The target was a DUF721 domain-containing protein from Persicobacter, possibly a single domain of the full protein. The binding site lay on its helices, where hydrophobic side chains sat among charged and polar ones.

Target sequence: MRYKKPYEPGLRRKKDTSSVNESFAEYLKEFRLKDKYQATQVVSSWPELMGQAINSRTDKIFLNEGILYVKLNSSAMRQELAIAKQRVLEILWERFPKEIVYDVRFM

Starting binder, a 117-residue nanobody: QVQLVESGGGLVQAGDSLRLSCAASGRSFIFRDLGWFRQAPGKERERVASIDPFDGSTDYADSVKGRFTISRDNAKRTLYLQMNTLKPEDTAVYYCAAERGTGGYYWGQGTQVTVSS

Numbering is sequential along each chain and follows no antibody scheme. All structures and binding outcomes here were computed rather than measured.

In the starting model, the binder's CDR1 loop set Phe31 among target Met50, Ile54, Leu81, Ala84, Val88 and Ile91, while its Arg27 formed salt bridges with target Glu90 and Glu94. CDR2 lay against target Ala53, Ile54, Met77 and Leu81, and CDR3 reached target Glu48, Gly51 and Gln52. Each variant was made by swapping binder residues in the best design so far, the working design, and was ranked against it.

Ile30→Glu/Phe54→Lys/Arg100→Tyr ranked far lower. Binder Ile30 had rested against target Arg87, binder Phe54 had covered a hydrophobic patch, and binder Arg100 had paired with target Glu48. The variant had no reliable modeled placement. Putting a charge on the patch and removing a salt bridge were both plausible costs.

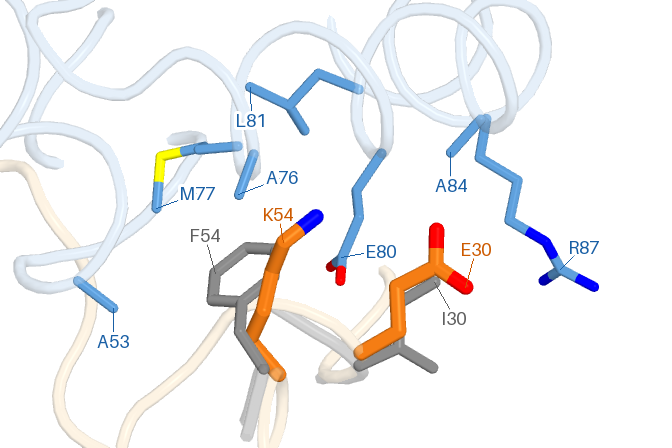
Phe54→Lys and Ile30→Glu are overlaid on the earlier pose, with old side chains gray, new ones orange, and target residues, including Met77, Leu81 and Arg87, blue. Each close-up shows one of several predicted models, with close polar atoms joined by dashes; some don't hold up in repeat predictions, and the text doesn't count them.

Ile30→Tyr/Arg100→Glu/Thr102→Val ranked lower. Binder Arg100 and Thr102 had engaged target Glu48 through a salt bridge and a hydrogen bond, respectively. Glutamate could repel that residue and valine lacks threonine's hydroxyl, but the new complex was too uncertain to confirm either explanation.

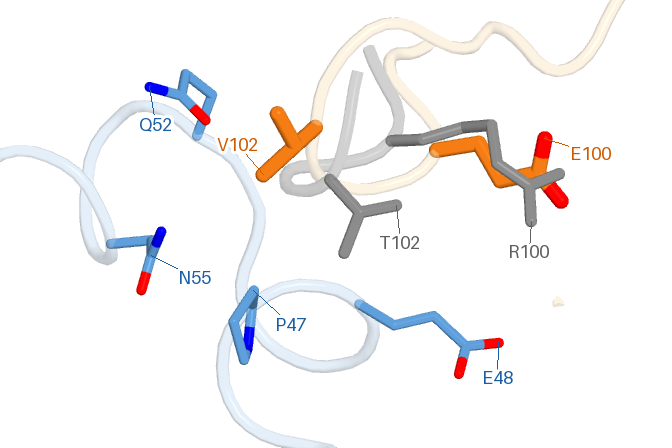
Thr102→Val and Arg100→Glu are shown with target Pro47, Glu48, Gln52 and Asn55.

With Pro53→Glu/Tyr106→Ser, the binder ranked far lower. Its Pro53 had touched target Ala53, and its Tyr106 had hydrogen-bonded to target Glu48. No dependable arrangement emerged, perhaps because CDR2 gained a charge near hydrophobic surface or because serine lacked tyrosine's reach.

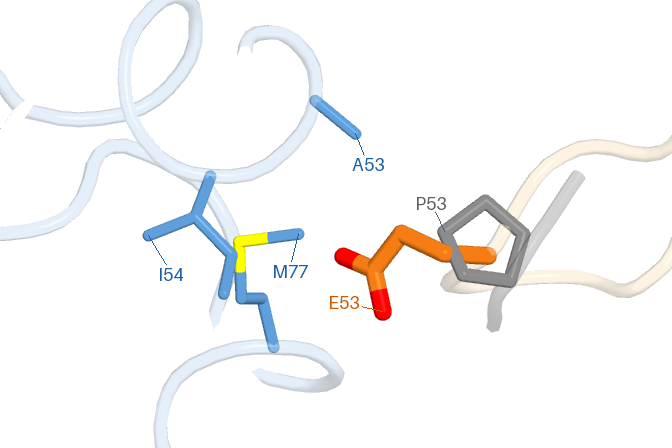
Pro53→Glu is shown with target Ala53, Ile54 and Met77.

The single swap Glu99→Asp ranked higher and was carried into the working design. Like glutamate, aspartate lay against target Gly51 and Gln52 and hydrogen-bonded to the Gln52 backbone. Elsewhere, binder Arg27 lost contact with target Ile91. The contacts did not explain the gain, though a shorter side chain may give up less freedom in making the same bond.

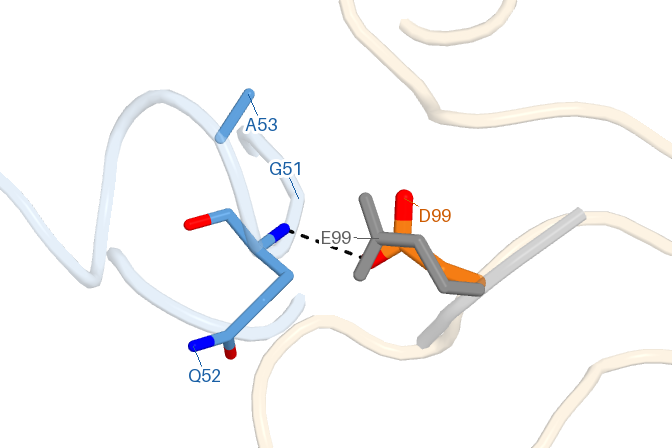
Glu99→Asp is shown with target Gly51, Gln52 and Ala53.

Phe54→Ile/Gly56→Asp/Asp99→Val ranked far lower. The binder gave up its aromatic ring against target Ala53, Ile54 and Met77, along with the carboxylate beside target Gln52, while its Gly56 had made no steady contact. Either loss could have mattered, but the new contacts could not be established.

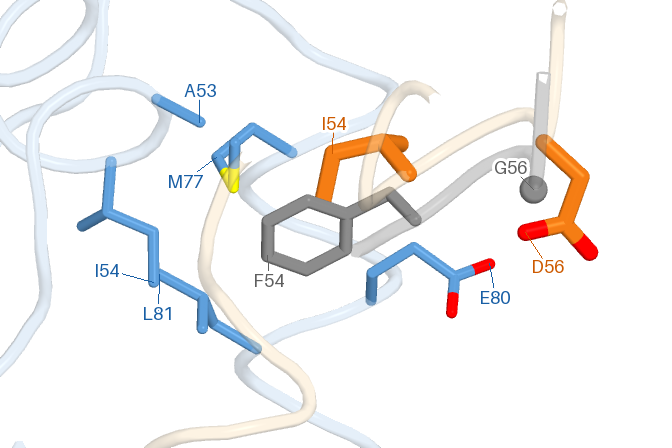
Phe54→Ile and Gly56→Asp appear with target Ala53, Ile54, Met77, Glu80 and Leu81.

A variant carrying Pro53→Gly/Phe54→Leu ranked lower. Leucine still met target Ala53, Ile54 and Met77, but glycine lost proline's light touch on Ala53. Binder Arg32 also lost its hydrogen bond to the target Leu49 backbone and its contact with target Gly51. New contacts from binder Gln1 to target Glu48 and from binder Ser28 to target Leu49 apparently did not compensate. A change in one loop had thus altered how another sat.

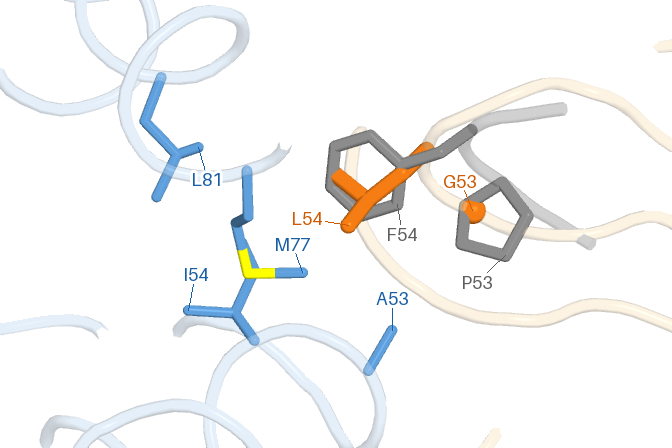
Phe54→Leu and Pro53→Gly appear with target Ala53, Ile54, Met77 and Leu81.

Leu34→Ala ranked far lower. Binder Leu34 had no steady contact with the target, so the interface offered no direct explanation for the drop or for the variant's uncertain placement. This position usually points into a nanobody's core, and in this sequence a smaller residue may have left CDR1 poorly supported.

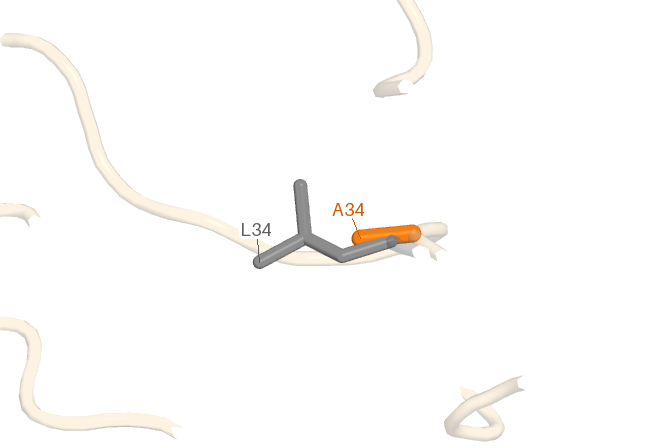
Leu34→Ala is overlaid on the earlier pose, with no target residue close enough to draw.

Ser28→Val ranked lower. Serine had touched target Ile91, and valine kept that contact while adding target Leu49. Extra hydrophobic contact was therefore no guarantee of a better prediction, and the contacts left the decline unexplained.

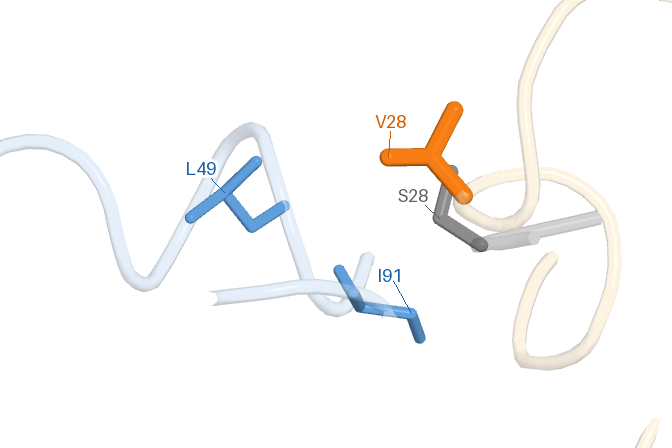
Ser28→Val is shown with target Leu49 and Ile91.

After the swap Phe31→Ile, the binder ranked far lower. The ring had nestled among target Met50, Ile54, Leu81, Ala84, Arg87, Val88 and Ile91, and without it no convincing complex formed. Isoleucine is also hydrophobic, but its smaller, branched shape probably could not fill the same pocket.

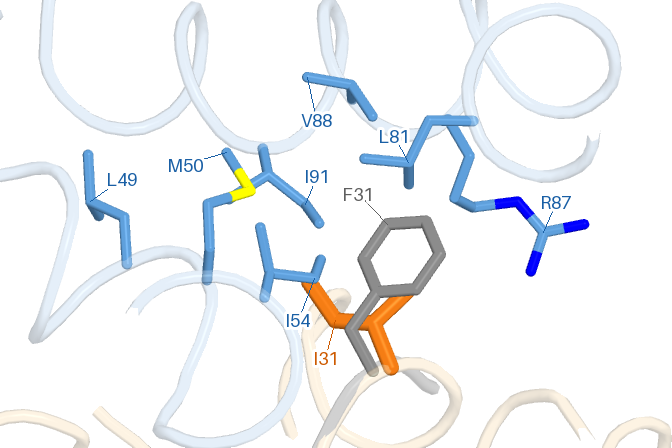
Phe31→Ile appears with target residues including Met50, Ile54, Leu81, Val88 and Ile91.

Arg32→Ile ranked far lower. Arginine had hydrogen-bonded to the backbone of target Glu48 and Leu49 and lain against Gly51. Backbone carbonyls near the end of a helix are good partners for a long, positively charged donor. Isoleucine's side chain donates no hydrogen bonds, which may be why the variant found no clear position.

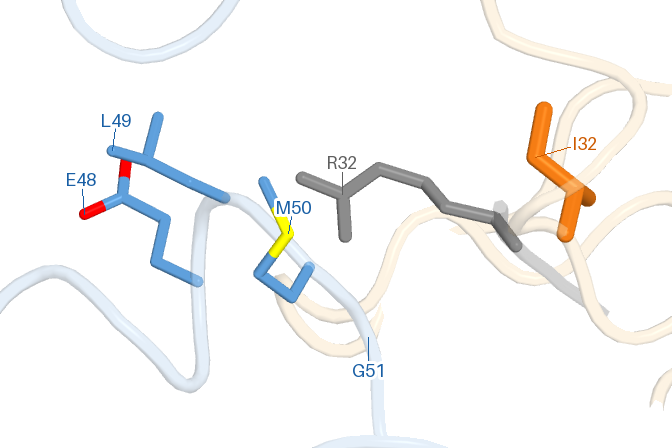
Arg32→Ile is shown with target Glu48, Leu49, Met50 and Gly51.

The pair Phe54→Tyr/Asp99→Gln ranked far lower. It added a hydroxyl to the ring that had faced target Ala53, Ile54 and Met77, and replaced the acid beside target Gln52 with a longer, neutral amide. Burying the hydroxyl or losing the charge could have been costly, but the modeled complex was unreliable.

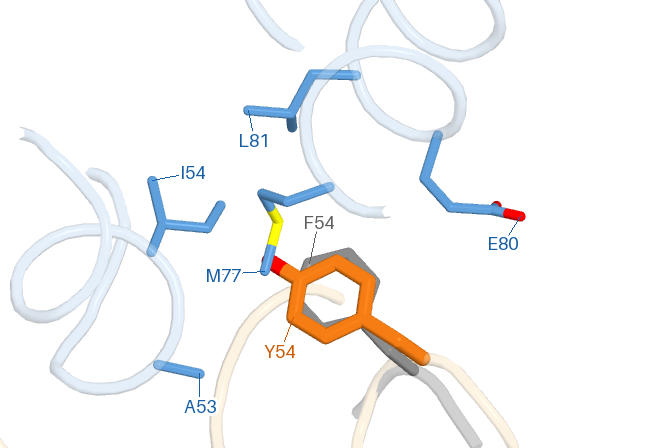
Phe54→Tyr appears with target Ala53, Ile54, Met77, Glu80 and Leu81.

Gly26→Lys/Phe54→Leu/Asp99→Leu also ranked far lower. Binder Gly26 had only grazed target Glu94, and with the placement unresolved there was no evidence of a new salt bridge. Leucine at binder position 54 had kept its local contacts in an earlier variant, so the lost hydrogen-bonding side chain at 99 was a reasonable but unproven suspect.

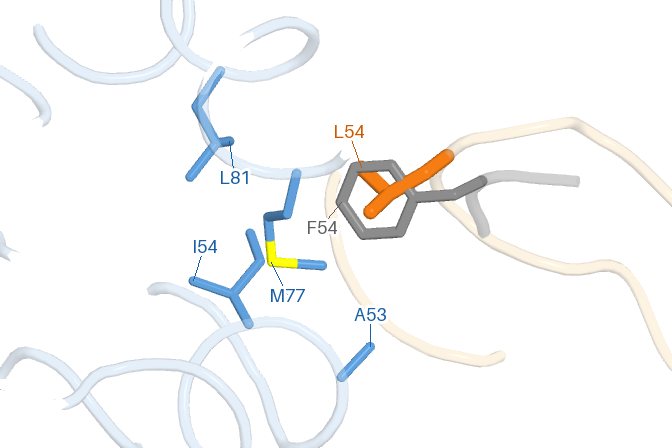
Phe54→Leu is shown with target Ala53, Ile54, Met77 and Leu81.

Asp33→Pro/Leu34→Ala/Ser57→Arg ranked higher, and all three swaps joined Asp99 in the working design. Binder Pro33 met target Ala53, whereas aspartate had made no steady contact, and binder positions 34 and 57 still made none. Binder Arg27 regained target Ile91, binder Asp99 lost target Gly51, and the binder's framework Arg77 came near the like-charged target Arg87.

Leu34→Ala had been damaging alone, so its effect evidently depended on the surrounding sequence. Proline may have stiffened CDR1 in a shape that tolerated alanine, although no variant isolated its contribution.

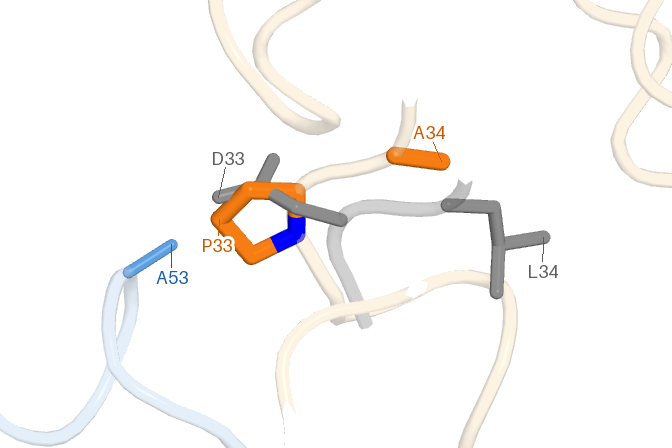
Asp33→Pro and Leu34→Ala are shown with target Ala53.

Ser28→Phe ranked far lower. Where serine had touched target Ile91, phenylalanine met target Glu65, with the whole binder in a different pose. Together with the valine result, this suggested that position 28 poorly accommodated larger hydrophobic side chains in the original arrangement.

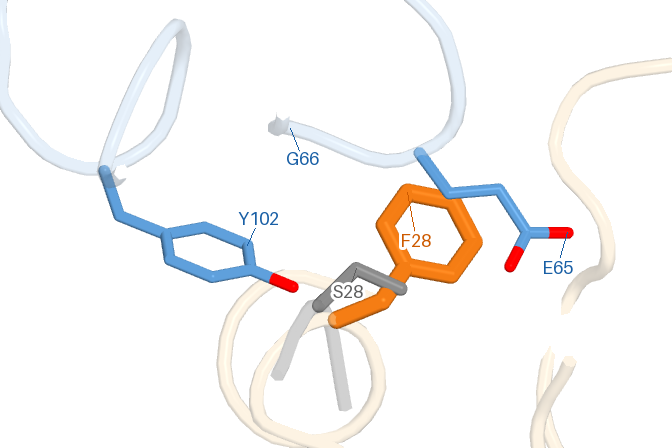
Ser28→Phe is shown with target Glu65, Gly66 and Tyr102, with the old binder overlaid on the new pose.

With Arg27→Lys/Ile30→Val, the binder ranked higher, and both swaps entered the working design. Lysine kept the salt bridge to target Glu94 and the contacts with Glu90 and Ile91. The salt bridge to Glu90 disappeared, while the lysine's backbone gained a hydrogen bond to target Arg87. Valine rested against Arg87 as isoleucine had. The smaller side chains may together have let CDR1 settle more favorably.

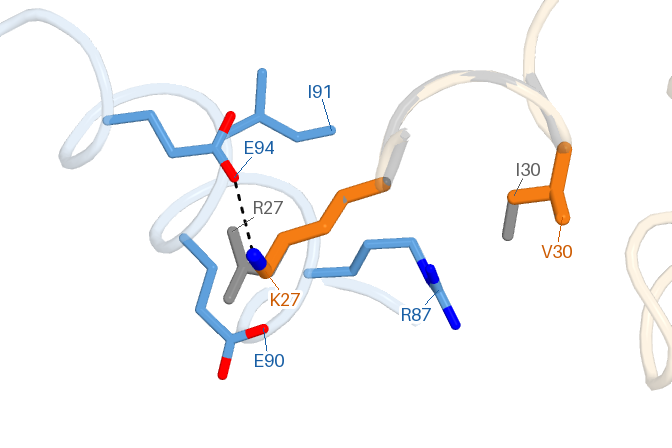
Arg27→Lys and Ile30→Val appear with target Arg87, Glu90, Ile91 and Glu94.

Lys27→Leu ranked far lower. Leucine could in principle still lean on target Ile91, but it could not replace the salt bridge to target Glu94, and no trustworthy placement resulted. Since both arginine and lysine had served here, positive charge probably mattered beside this acidic stretch.

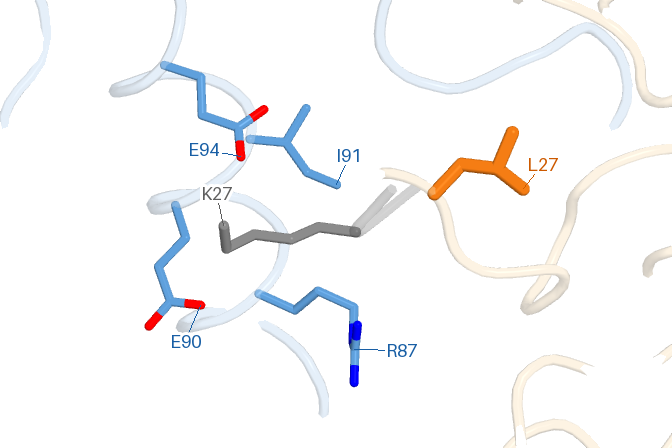
Lys27→Leu is overlaid on the earlier pose beside target Arg87, Glu90, Ile91 and Glu94.

Phe31→Trp/Gly101→Glu ranked far lower. Binder Phe31 had occupied the hydrophobic pocket, and binder Gly101 had brushed target Pro47, Gly51 and Gln52. Tryptophan may have been too large, or glutamate may have crowded CDR3 near the acidic target Glu48. The uncertain model could not separate these possibilities.

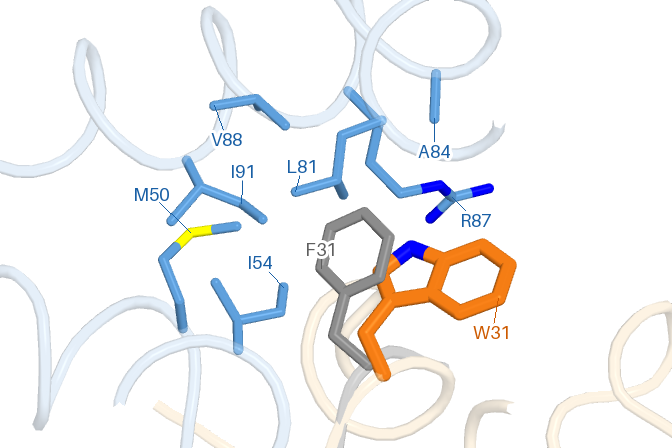
Phe31→Trp is overlaid on the earlier pose among target residues including Met50, Ile54, Leu81 and Val88.

Pro53→Thr/Gly101→Met ranked far lower. Binder Pro53 had lain against target Ala53, and binder Gly101 had skimmed the surface around target Gly51. The variant's position was again unclear. Proline restricts a backbone and glycine permits unusual turns, so either replacement could have distorted a loop.

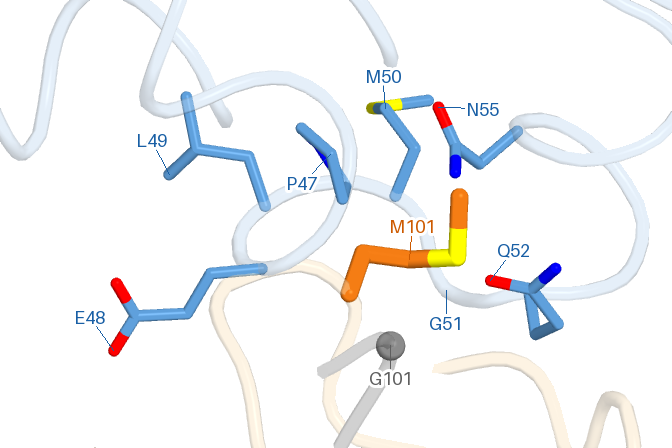
Gly101→Met is overlaid on the earlier pose near target residues including Pro47, Glu48, Gly51 and Gln52.

The best design overall carried Arg27→Lys/Ile30→Val/Asp33→Pro/Leu34→Ala/Ser57→Arg/Glu99→Asp. It ranked far higher than the starting nanobody, and its interface was predicted with confidence.

Final sequence: QVQLVESGGGLVQAGDSLRLSCAASGKSFVFRPAGWFRQAPGKERERVASIDPFDGRTDYADSVKGRFTISRDNAKRTLYLQMNTLKPEDTAVYYCAADRGTGGYYWGQGTQVTVSS

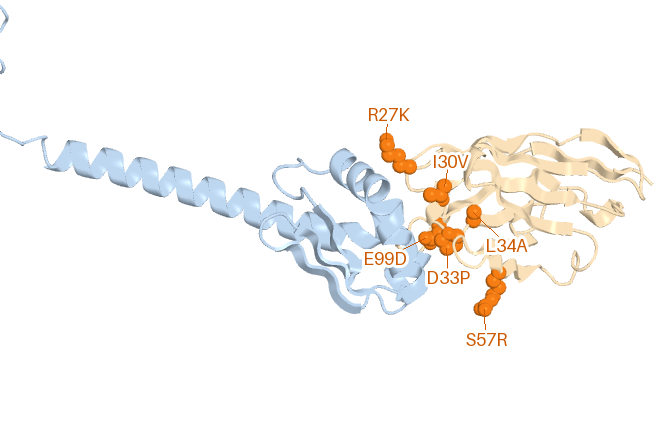
The whole final complex is shown with the target pale blue, the binder pale orange, and side chains that differ from the start as orange spheres.

Against this target, the predictions favored an interface carried largely by CDR1. Single swaps gave the clearest support for binder Phe31 in the hydrophobic pocket, binder Arg32 at the backbone of target Glu48 and Leu49, a positive side chain at 27 near target Glu94, and a small serine at 28. In CDR3, the short acid Asp99 was preferred to glutamate beside target Gln52.

Evidence from combined swaps was less direct. It favored binder Val30 against target Arg87, prolines at binder positions 33 and 53 against target Ala53, binder Phe54 over target Ile54 and Met77, and glycine at binder position 101. Alanine at 34 was favored only in the company of binder Pro33 and Arg57.

The predictions argued against aliphatic replacements at binder positions 27, 31 and 32, against hydrophobic bulk at 28, and more tentatively against removing the acid at 99 or replacing binder Pro53, Phe54 or Gly101. They favored keeping the aromatic and charged anchors while adjusting side-chain length and loop shape around them.